The target is a relaxase/mobilization nuclease domain-containing protein from Lactobacillales, possibly a single domain of it.

Target sequence: PTWKDQIRQAVDHTMQNPLIRDFQAFQADLKQQAVKVWERGKHLTYQLLGTNYKSRGTKLGLDYEKETIFNELASRQTQARINQQPVRTINATIDPAQSNPGRTPKLPGHSDSTASHS

Starting binder, the first parent sequence: QLKHFSEESKKIFKFYLKEFIKIYKKNNGKDFEKIKKEFKKRYGKDFEDASEQILDWMLENFYRKAKKELKQ

Every structure and every outcome described here is computed; none comes from a measured affinity.

The first mutant carries three mutations in the binder: glutamate 48 to valine, isoleucine 54 to glutamate, and arginine 64 to glutamine. In the parent sequence, Glu48 lies in a loop, where it forms a salt bridge with the target's Arg21 and rests against the target's Gln77. Ile54, on the third helix, sits against the target's Phe70, Leu73 and Ala74. Arg64, further along that helix, lies near the target's Lys42, a like charge. There is reason to expect that this triple mutant makes binding to the target weaker, so the parent sequence stays as it is. The model does not settle on a trustworthy pose, so no new contacts can be read. Valine cannot keep the salt bridge and glutamate brings charge to a greasy site, but the three changes cannot be separated.

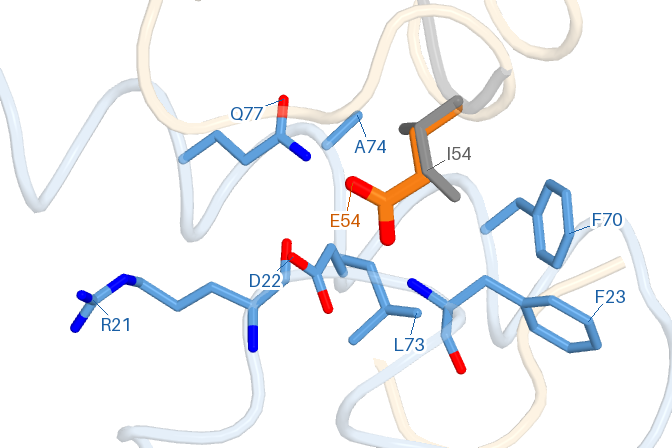
Isoleucine 54 to glutamate, with the old side chain in gray, the new one in orange, and the target's Arg21, Asp22, Phe23, Phe70, Leu73, Ala74 and Gln77 in blue. Only one of the repeated predictions is pictured each time, with dashes for its possible hydrogen bonds; some don't hold up in repeat predictions, and the text doesn't count them.

The next mutant combines tyrosine 43 to phenylalanine, lysine 45 to tryptophan, and isoleucine 54 to serine. Tyr43, on the binder's second helix, has no steady contact with the target. Lys45, on the same helix, hydrogen-bonds to the target's Arg81 through its backbone. Ile54 makes the greasy contacts already described. The predicted binding call for this combination against the target is a loss, and the parent sequence is kept. Again no reliable pose emerges. Serine is small and polar, so it probably fills the space beside Phe70 and Leu73 poorly, though the other two mutations may share the blame.

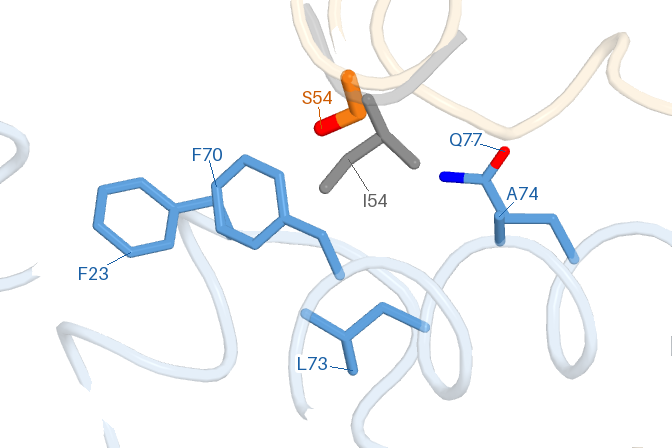
Isoleucine 54 to serine, with the target's Phe23, Phe70, Leu73, Ala74 and Gln77.

Now a single mutation: aspartate 46 to phenylalanine. Asp46 is on the binder's second helix and only brushes the target's Gln77, Thr78 and Arg81. After this mutation, the predicted affinity for the target is lower, and the parent sequence does not change. The model gives no dependable pose for the mutant. Because the original contacts are so light, losing them explains little of the result.

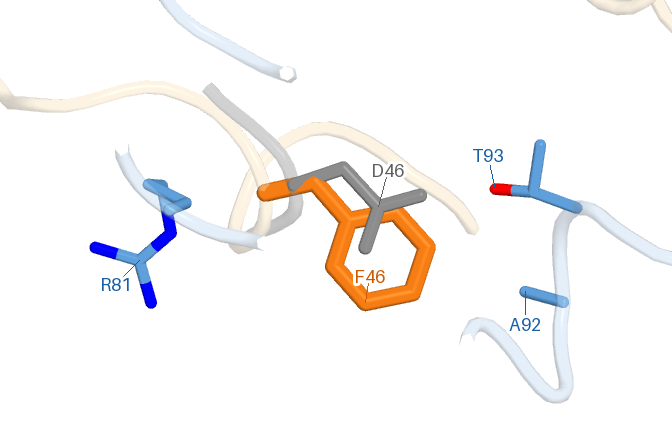
Aspartate 46 to phenylalanine, with the target's Arg81, Ala92 and Thr93.

Two neighbors on the third helix change together in the next mutant: tryptophan 57 to phenylalanine and methionine 58 to leucine. Trp57 lies against the target's Lys66, Glu67, Phe70 and Asn71, while Met58 has only a glancing contact with Ala74. There is reason to expect that the pair makes binding to the target stronger, and this mutant becomes the parent sequence. Phe57 keeps its contacts with Lys66, Glu67 and Phe70 but gives up Asn71, which Leu58 now touches lightly along with Ala74. A smaller aromatic ring may simply fit better here, but the pair does not show which mutation helps.

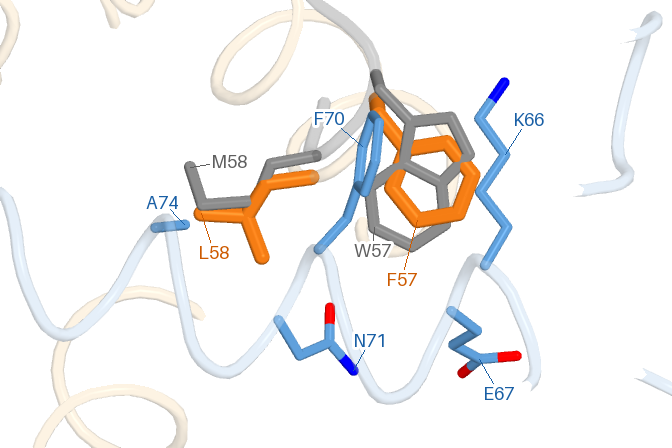
Tryptophan 57 to phenylalanine and methionine 58 to leucine, with the target's Lys66, Glu67, Phe70, Asn71 and Ala74.

Position 54 returns, this time alone: isoleucine 54 to leucine. In the current parent sequence, Ile54 touches the target's Asp22 and Phe23 as well as Phe70, Leu73 and Ala74. The predicted binding call for this mutation against the target is a large loss, and the parent sequence stands. No pose can be trusted. Leucine is as greasy as isoleucine and the same size, so polarity cannot be the reason; the different branching of the side chain is a possible one.

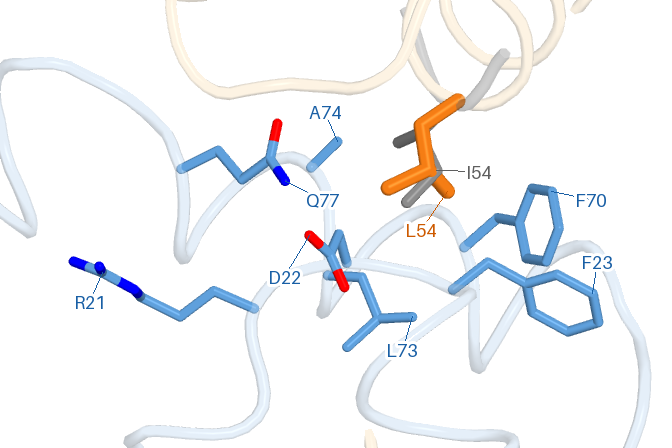
Isoleucine 54 to leucine, with the target's Arg21, Asp22, Phe23, Phe70, Leu73, Ala74 and Gln77.

Another mutant pairs alanine 50 to asparagine with isoleucine 54 to phenylalanine. Ala50, in a loop, has no steady contact with the target; Ile54 holds the contacts just listed. After the two mutations, the predicted affinity for the target is lower, and the parent sequence remains. Phe54 reaches all the residues that Ile54 did, and Asn50 gains a hydrogen bond to Thr78 and contacts with Ala74 and Gln77. But the pose shifts, and the binder's Gln53 loses its hydrogen bond to the target's Glu39. The bulk of phenylalanine may contribute to that shift, although the contacts alone do not settle the matter.

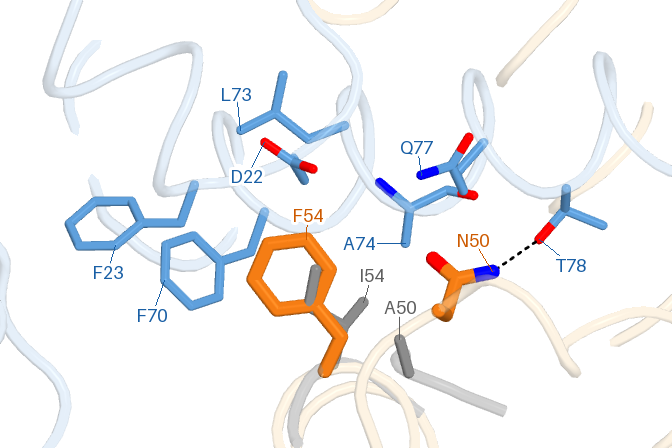
Isoleucine 54 to phenylalanine and alanine 50 to asparagine, with the target's Asp22, Phe23, Phe70, Leu73, Ala74, Gln77 and Thr78.

The next mutant has one mutation, tyrosine 16 to glutamine. Tyr16 is on the binder's first helix and rests against the target's Thr78. There is reason to expect that this mutation makes binding to the target much stronger, and the mutant becomes the parent sequence. Gln16 forms a hydrogen bond with Thr78, and the binder's Asn61 gains one with Glu67, while Phe47 lets go of Thr78. A polar side chain facing a polar threonine is a plausible reason for the gain.

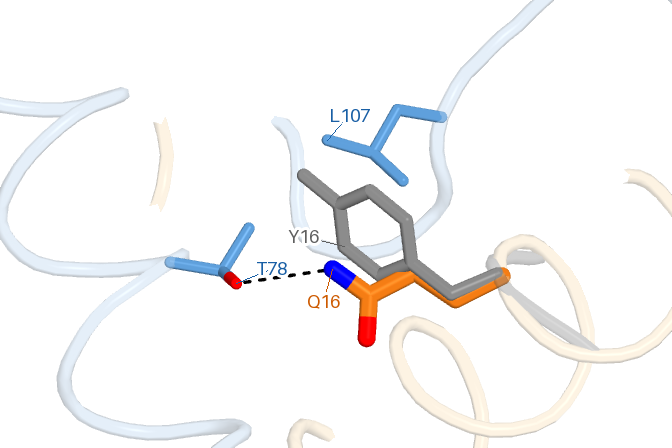
Tyrosine 16 to glutamine, with the target's Thr78 and Leu107.

Three mutations on the first helix follow: lysine 11 to arginine, phenylalanine 13 to leucine, and lysine 22 to proline. Neither lysine has a steady contact with the target, whereas Phe13 lies against Asn71. The predicted binding call for this mutant against the target is a loss, and the parent sequence is retained. Leu13 touches both Asn71 and Ser75, and positions 11 and 22 still make no steady contact. The pose shifts, costing Phe47 its contact with Ala74 and Asn61 its hydrogen bond to Glu67. Proline generally fits poorly within a helix, which may matter, but the result belongs to all three mutations.

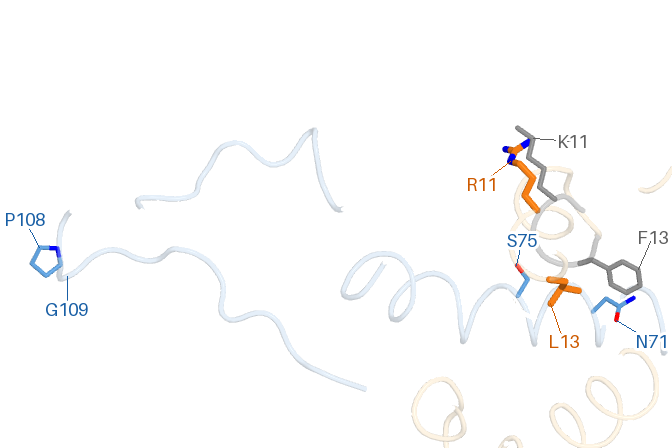
Phenylalanine 13 to leucine and lysine 11 to arginine, with the target's Asn71, Ser75, Pro108 and Gly109.

Next come isoleucine 12 to leucine, isoleucine 54 to threonine, and arginine 64 to lysine. Ile12, on the first helix, sits against the target's Ser75 and Thr78. Ile54 touches Asp22, Phe70, Leu73 and Ala74, and Arg64 grazes Glu67. After these mutations, the predicted affinity for the target is much lower, and the parent sequence is unchanged. With no reliable pose, the new contacts are unknown. Threonine is more polar than isoleucine, a likely handicap beside Phe70 and Leu73, but its share of the loss cannot be isolated.

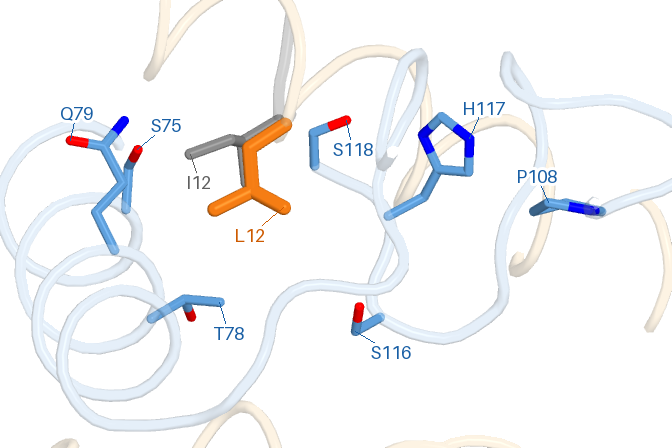
Isoleucine 12 to leucine, with the target's Ser75, Thr78, Gln79, Pro108, Ser116, His117 and Ser118.

A single mutation now tests position 46 again: aspartate 46 to glutamate. In this parent sequence, Asp46 shares a backbone-to-backbone hydrogen bond with the target's Thr78. There is reason to expect that the mutation makes binding to the target much weaker, so the parent sequence stays. The model finds no pose it can support. Charge is conserved and the known contact involves only backbone, so the contacts do not explain why the loss is so large.

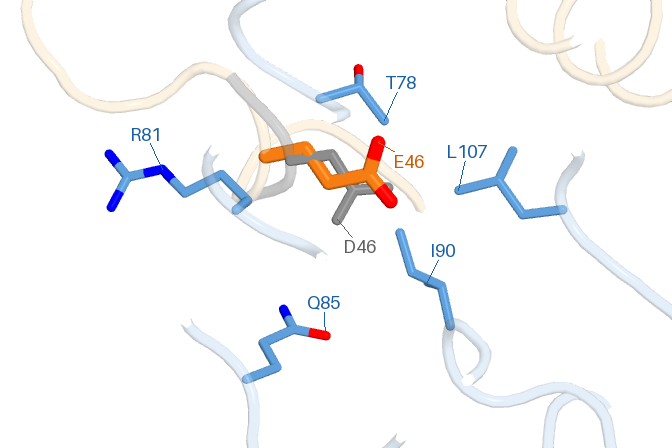
Aspartate 46 to glutamate, with the target's Thr78, Arg81, Gln85, Ile90 and Leu107.

The following mutant changes lysine 11 to glutamine and nothing else. Lys11 has no steady contact with the target. The predicted binding call for this mutation against the target is a loss, and the parent sequence is kept. Gln11 makes no steady contact either. Elsewhere, the binder's Leu2 gains a contact with Thr68, while Glu48 loses its salt bridge with Arg21. The mutation removes a positive charge, but the contacts do not show how that would cause the loss.

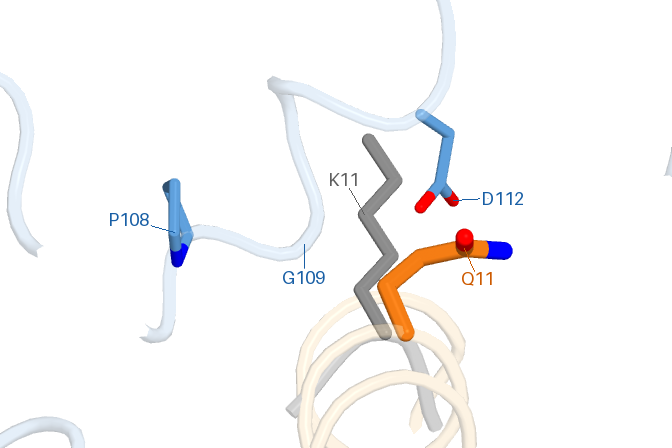
Lysine 11 to glutamine, with the target's Pro108, Gly109 and Asp112.

Another triple mutant joins asparagine 27 to tyrosine, aspartate 46 to phenylalanine, and aspartate 49 to glutamate. Asn27, on the first helix, and Asp49, in a loop, have no steady contact with the target; Asp46 has its backbone bond to Thr78. After the three mutations, the predicted affinity for the target is higher, and this mutant becomes the parent sequence. Phe46 keeps the backbone bond, adds another from its backbone to Thr78, and lies against Thr78, Thr89 and Thr93. Glu49 lightly meets Arg81, and Tyr27 still touches nothing steadily. The added greasy surface at position 46 may help, but phenylalanine there lowers predicted affinity when it is alone in the starting binder, so the gain belongs to the combination.

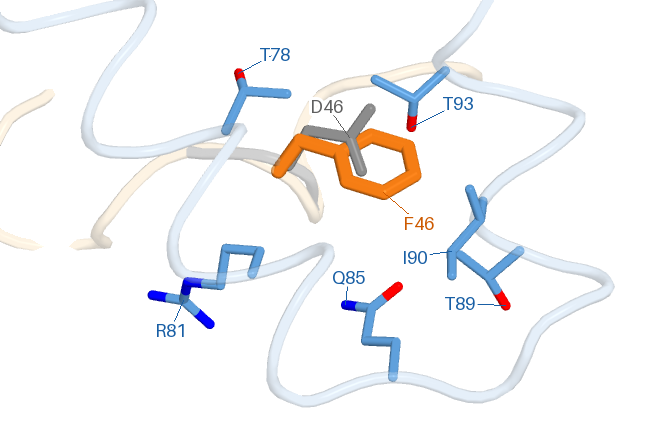
Aspartate 46 to phenylalanine, with the target's Thr78, Arg81, Gln85, Thr89, Ile90 and Thr93.

The next mutation is phenylalanine 57 to glutamate, on its own. Phe57 lies against the target's Lys66, Glu67 and Phe70. There is reason to expect that this makes binding to the target much weaker, and the parent sequence stands. No trustworthy pose results. Glutamate gives up the aromatic ring beside Phe70 and places a negative charge near Glu67, which probably outweighs any attraction to Lys66.

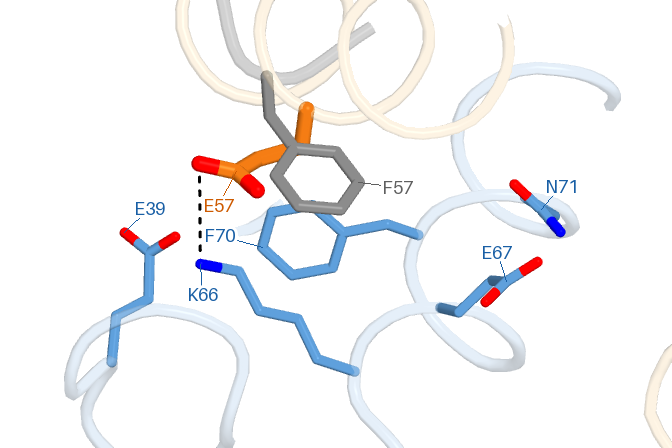
Phenylalanine 57 to glutamate, with the target's Glu39, Lys66, Glu67, Phe70 and Asn71.

One helix turn further on, asparagine 61 changes to glutamine. Asn61 hydrogen-bonds to the target's Glu67 and Asn71. The predicted binding call for this mutation against the target is a gain, and the mutant becomes the parent sequence. Gln61 keeps the hydrogen bond to Asn71 and rests against Glu67 instead of bonding to it, while Leu58 loses its contact with Ala74. Glutamine has the same amide on a longer side chain, and that extra reach may suit this polar patch.

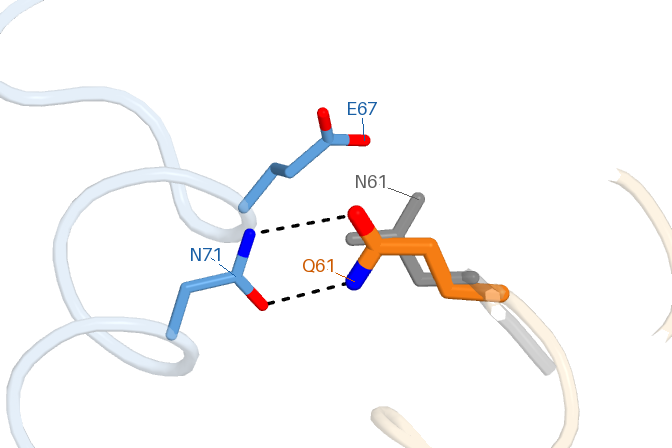
Asparagine 61 to glutamine, with the target's Glu67 and Asn71.

Three more mutations arrive together: serine 6 to tyrosine, glutamate 8 to arginine, and glutamine 16 to tryptophan. Ser6, in the loop before the first helix, hydrogen-bonds to the target's Glu72 through its backbone. Glu8 has no steady contact with the target, and Gln16 has its hydrogen bond to Thr78. After these mutations, the predicted affinity for the target is much lower, and the parent sequence is unchanged. The model offers no dependable pose. Two bulky aromatic residues replace smaller polar ones, which may crowd the interface, but the mutations cannot be told apart.

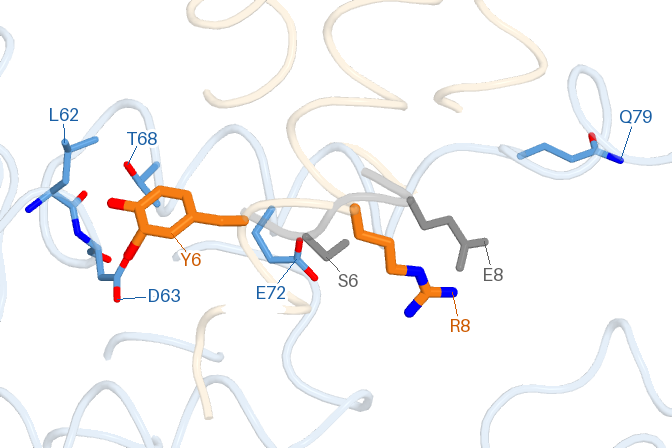
Serine 6 to tyrosine and glutamate 8 to arginine, with the target's Leu62, Asp63, Thr68, Glu72 and Gln79.

The next mutant combines phenylalanine 5 to isoleucine, serine 6 to alanine, and isoleucine 54 to lysine. Phe5 rests against the target's Asn71 and Glu72, Ser6 has its backbone bond to Glu72, and Ile54 lies against Asp22, Phe70, Leu73 and Ala74. There is reason to expect that the combination makes binding to the target much weaker, and the parent sequence remains. The binder adopts a different pose: Ile5 meets Asn83, Ala6 has no steady contact, and Lys54 only grazes Asn91. A charged lysine suits a greasy site poorly, which may contribute to the move.

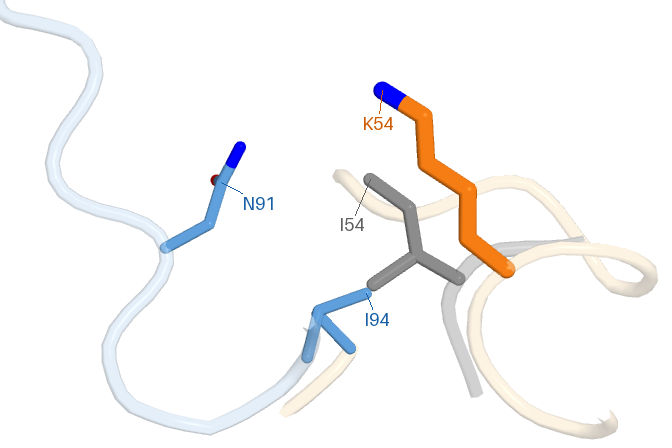
Isoleucine 54 to lysine, with the target's Asn91 and Ile94.

The best design overall is therefore the glutamine 61 mutant. It also carries glutamine 16, tyrosine 27, phenylalanine 46, glutamate 49, phenylalanine 57 and leucine 58, and its predicted affinity is much higher than that of the starting binder.

Final binder sequence: QLKHFSEESKKIFKFQLKEFIKIYKKYNGKDFEKIKKEFKKRYGKFFEEASEQILDFLLEQFYRKAKKELKQ

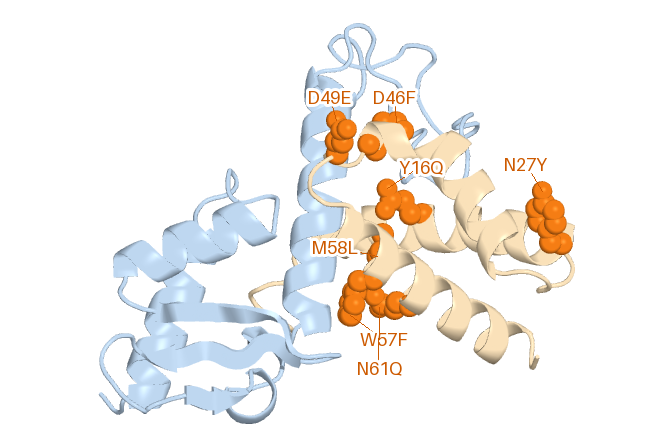
The whole final complex, with the target in pale blue, the binder in pale orange, and the side chains that differ from the starting binder as orange spheres.

What does this target want from a binder? The predictions favor a greasy side chain at position 54, facing the target's Phe70, Leu73 and Ala74, and specifically isoleucine. Leucine alone is a large predicted loss, and every mutant carrying glutamate, serine, phenylalanine, threonine or lysine there also does worse, though always with other mutations present. Position 57 favors an aromatic residue beside Lys66, Glu67 and Phe70. Glutamate there is clearly unfavorable, while the preference for phenylalanine over tryptophan rests on a paired change.

Nearby, the predictions favor polar side chains that can hydrogen-bond: glutamine at position 16 for Thr78, and glutamine at position 61 for Asn71. Both gains come from single mutations. Position 46 is less certain. Phenylalanine there belongs to a successful combination but loses when alone in the starting binder, and glutamate loses heavily. Lysine 11 is best kept, although its contacts do not say why.

In the final model, the binder's Lys3 and His4 also engage the target's Asp12, and the backbone of Ser6 bonds to Glu72. Lys3 and His4 are never mutated, so their importance is only suggested by their contacts. One possible weak point remains: the binder's Glu48 now sits near the target's Asp22, a like charge. Above all, the predictions advise against putting charge into the greasy site around position 54, or trading away the aromatic ring at position 57.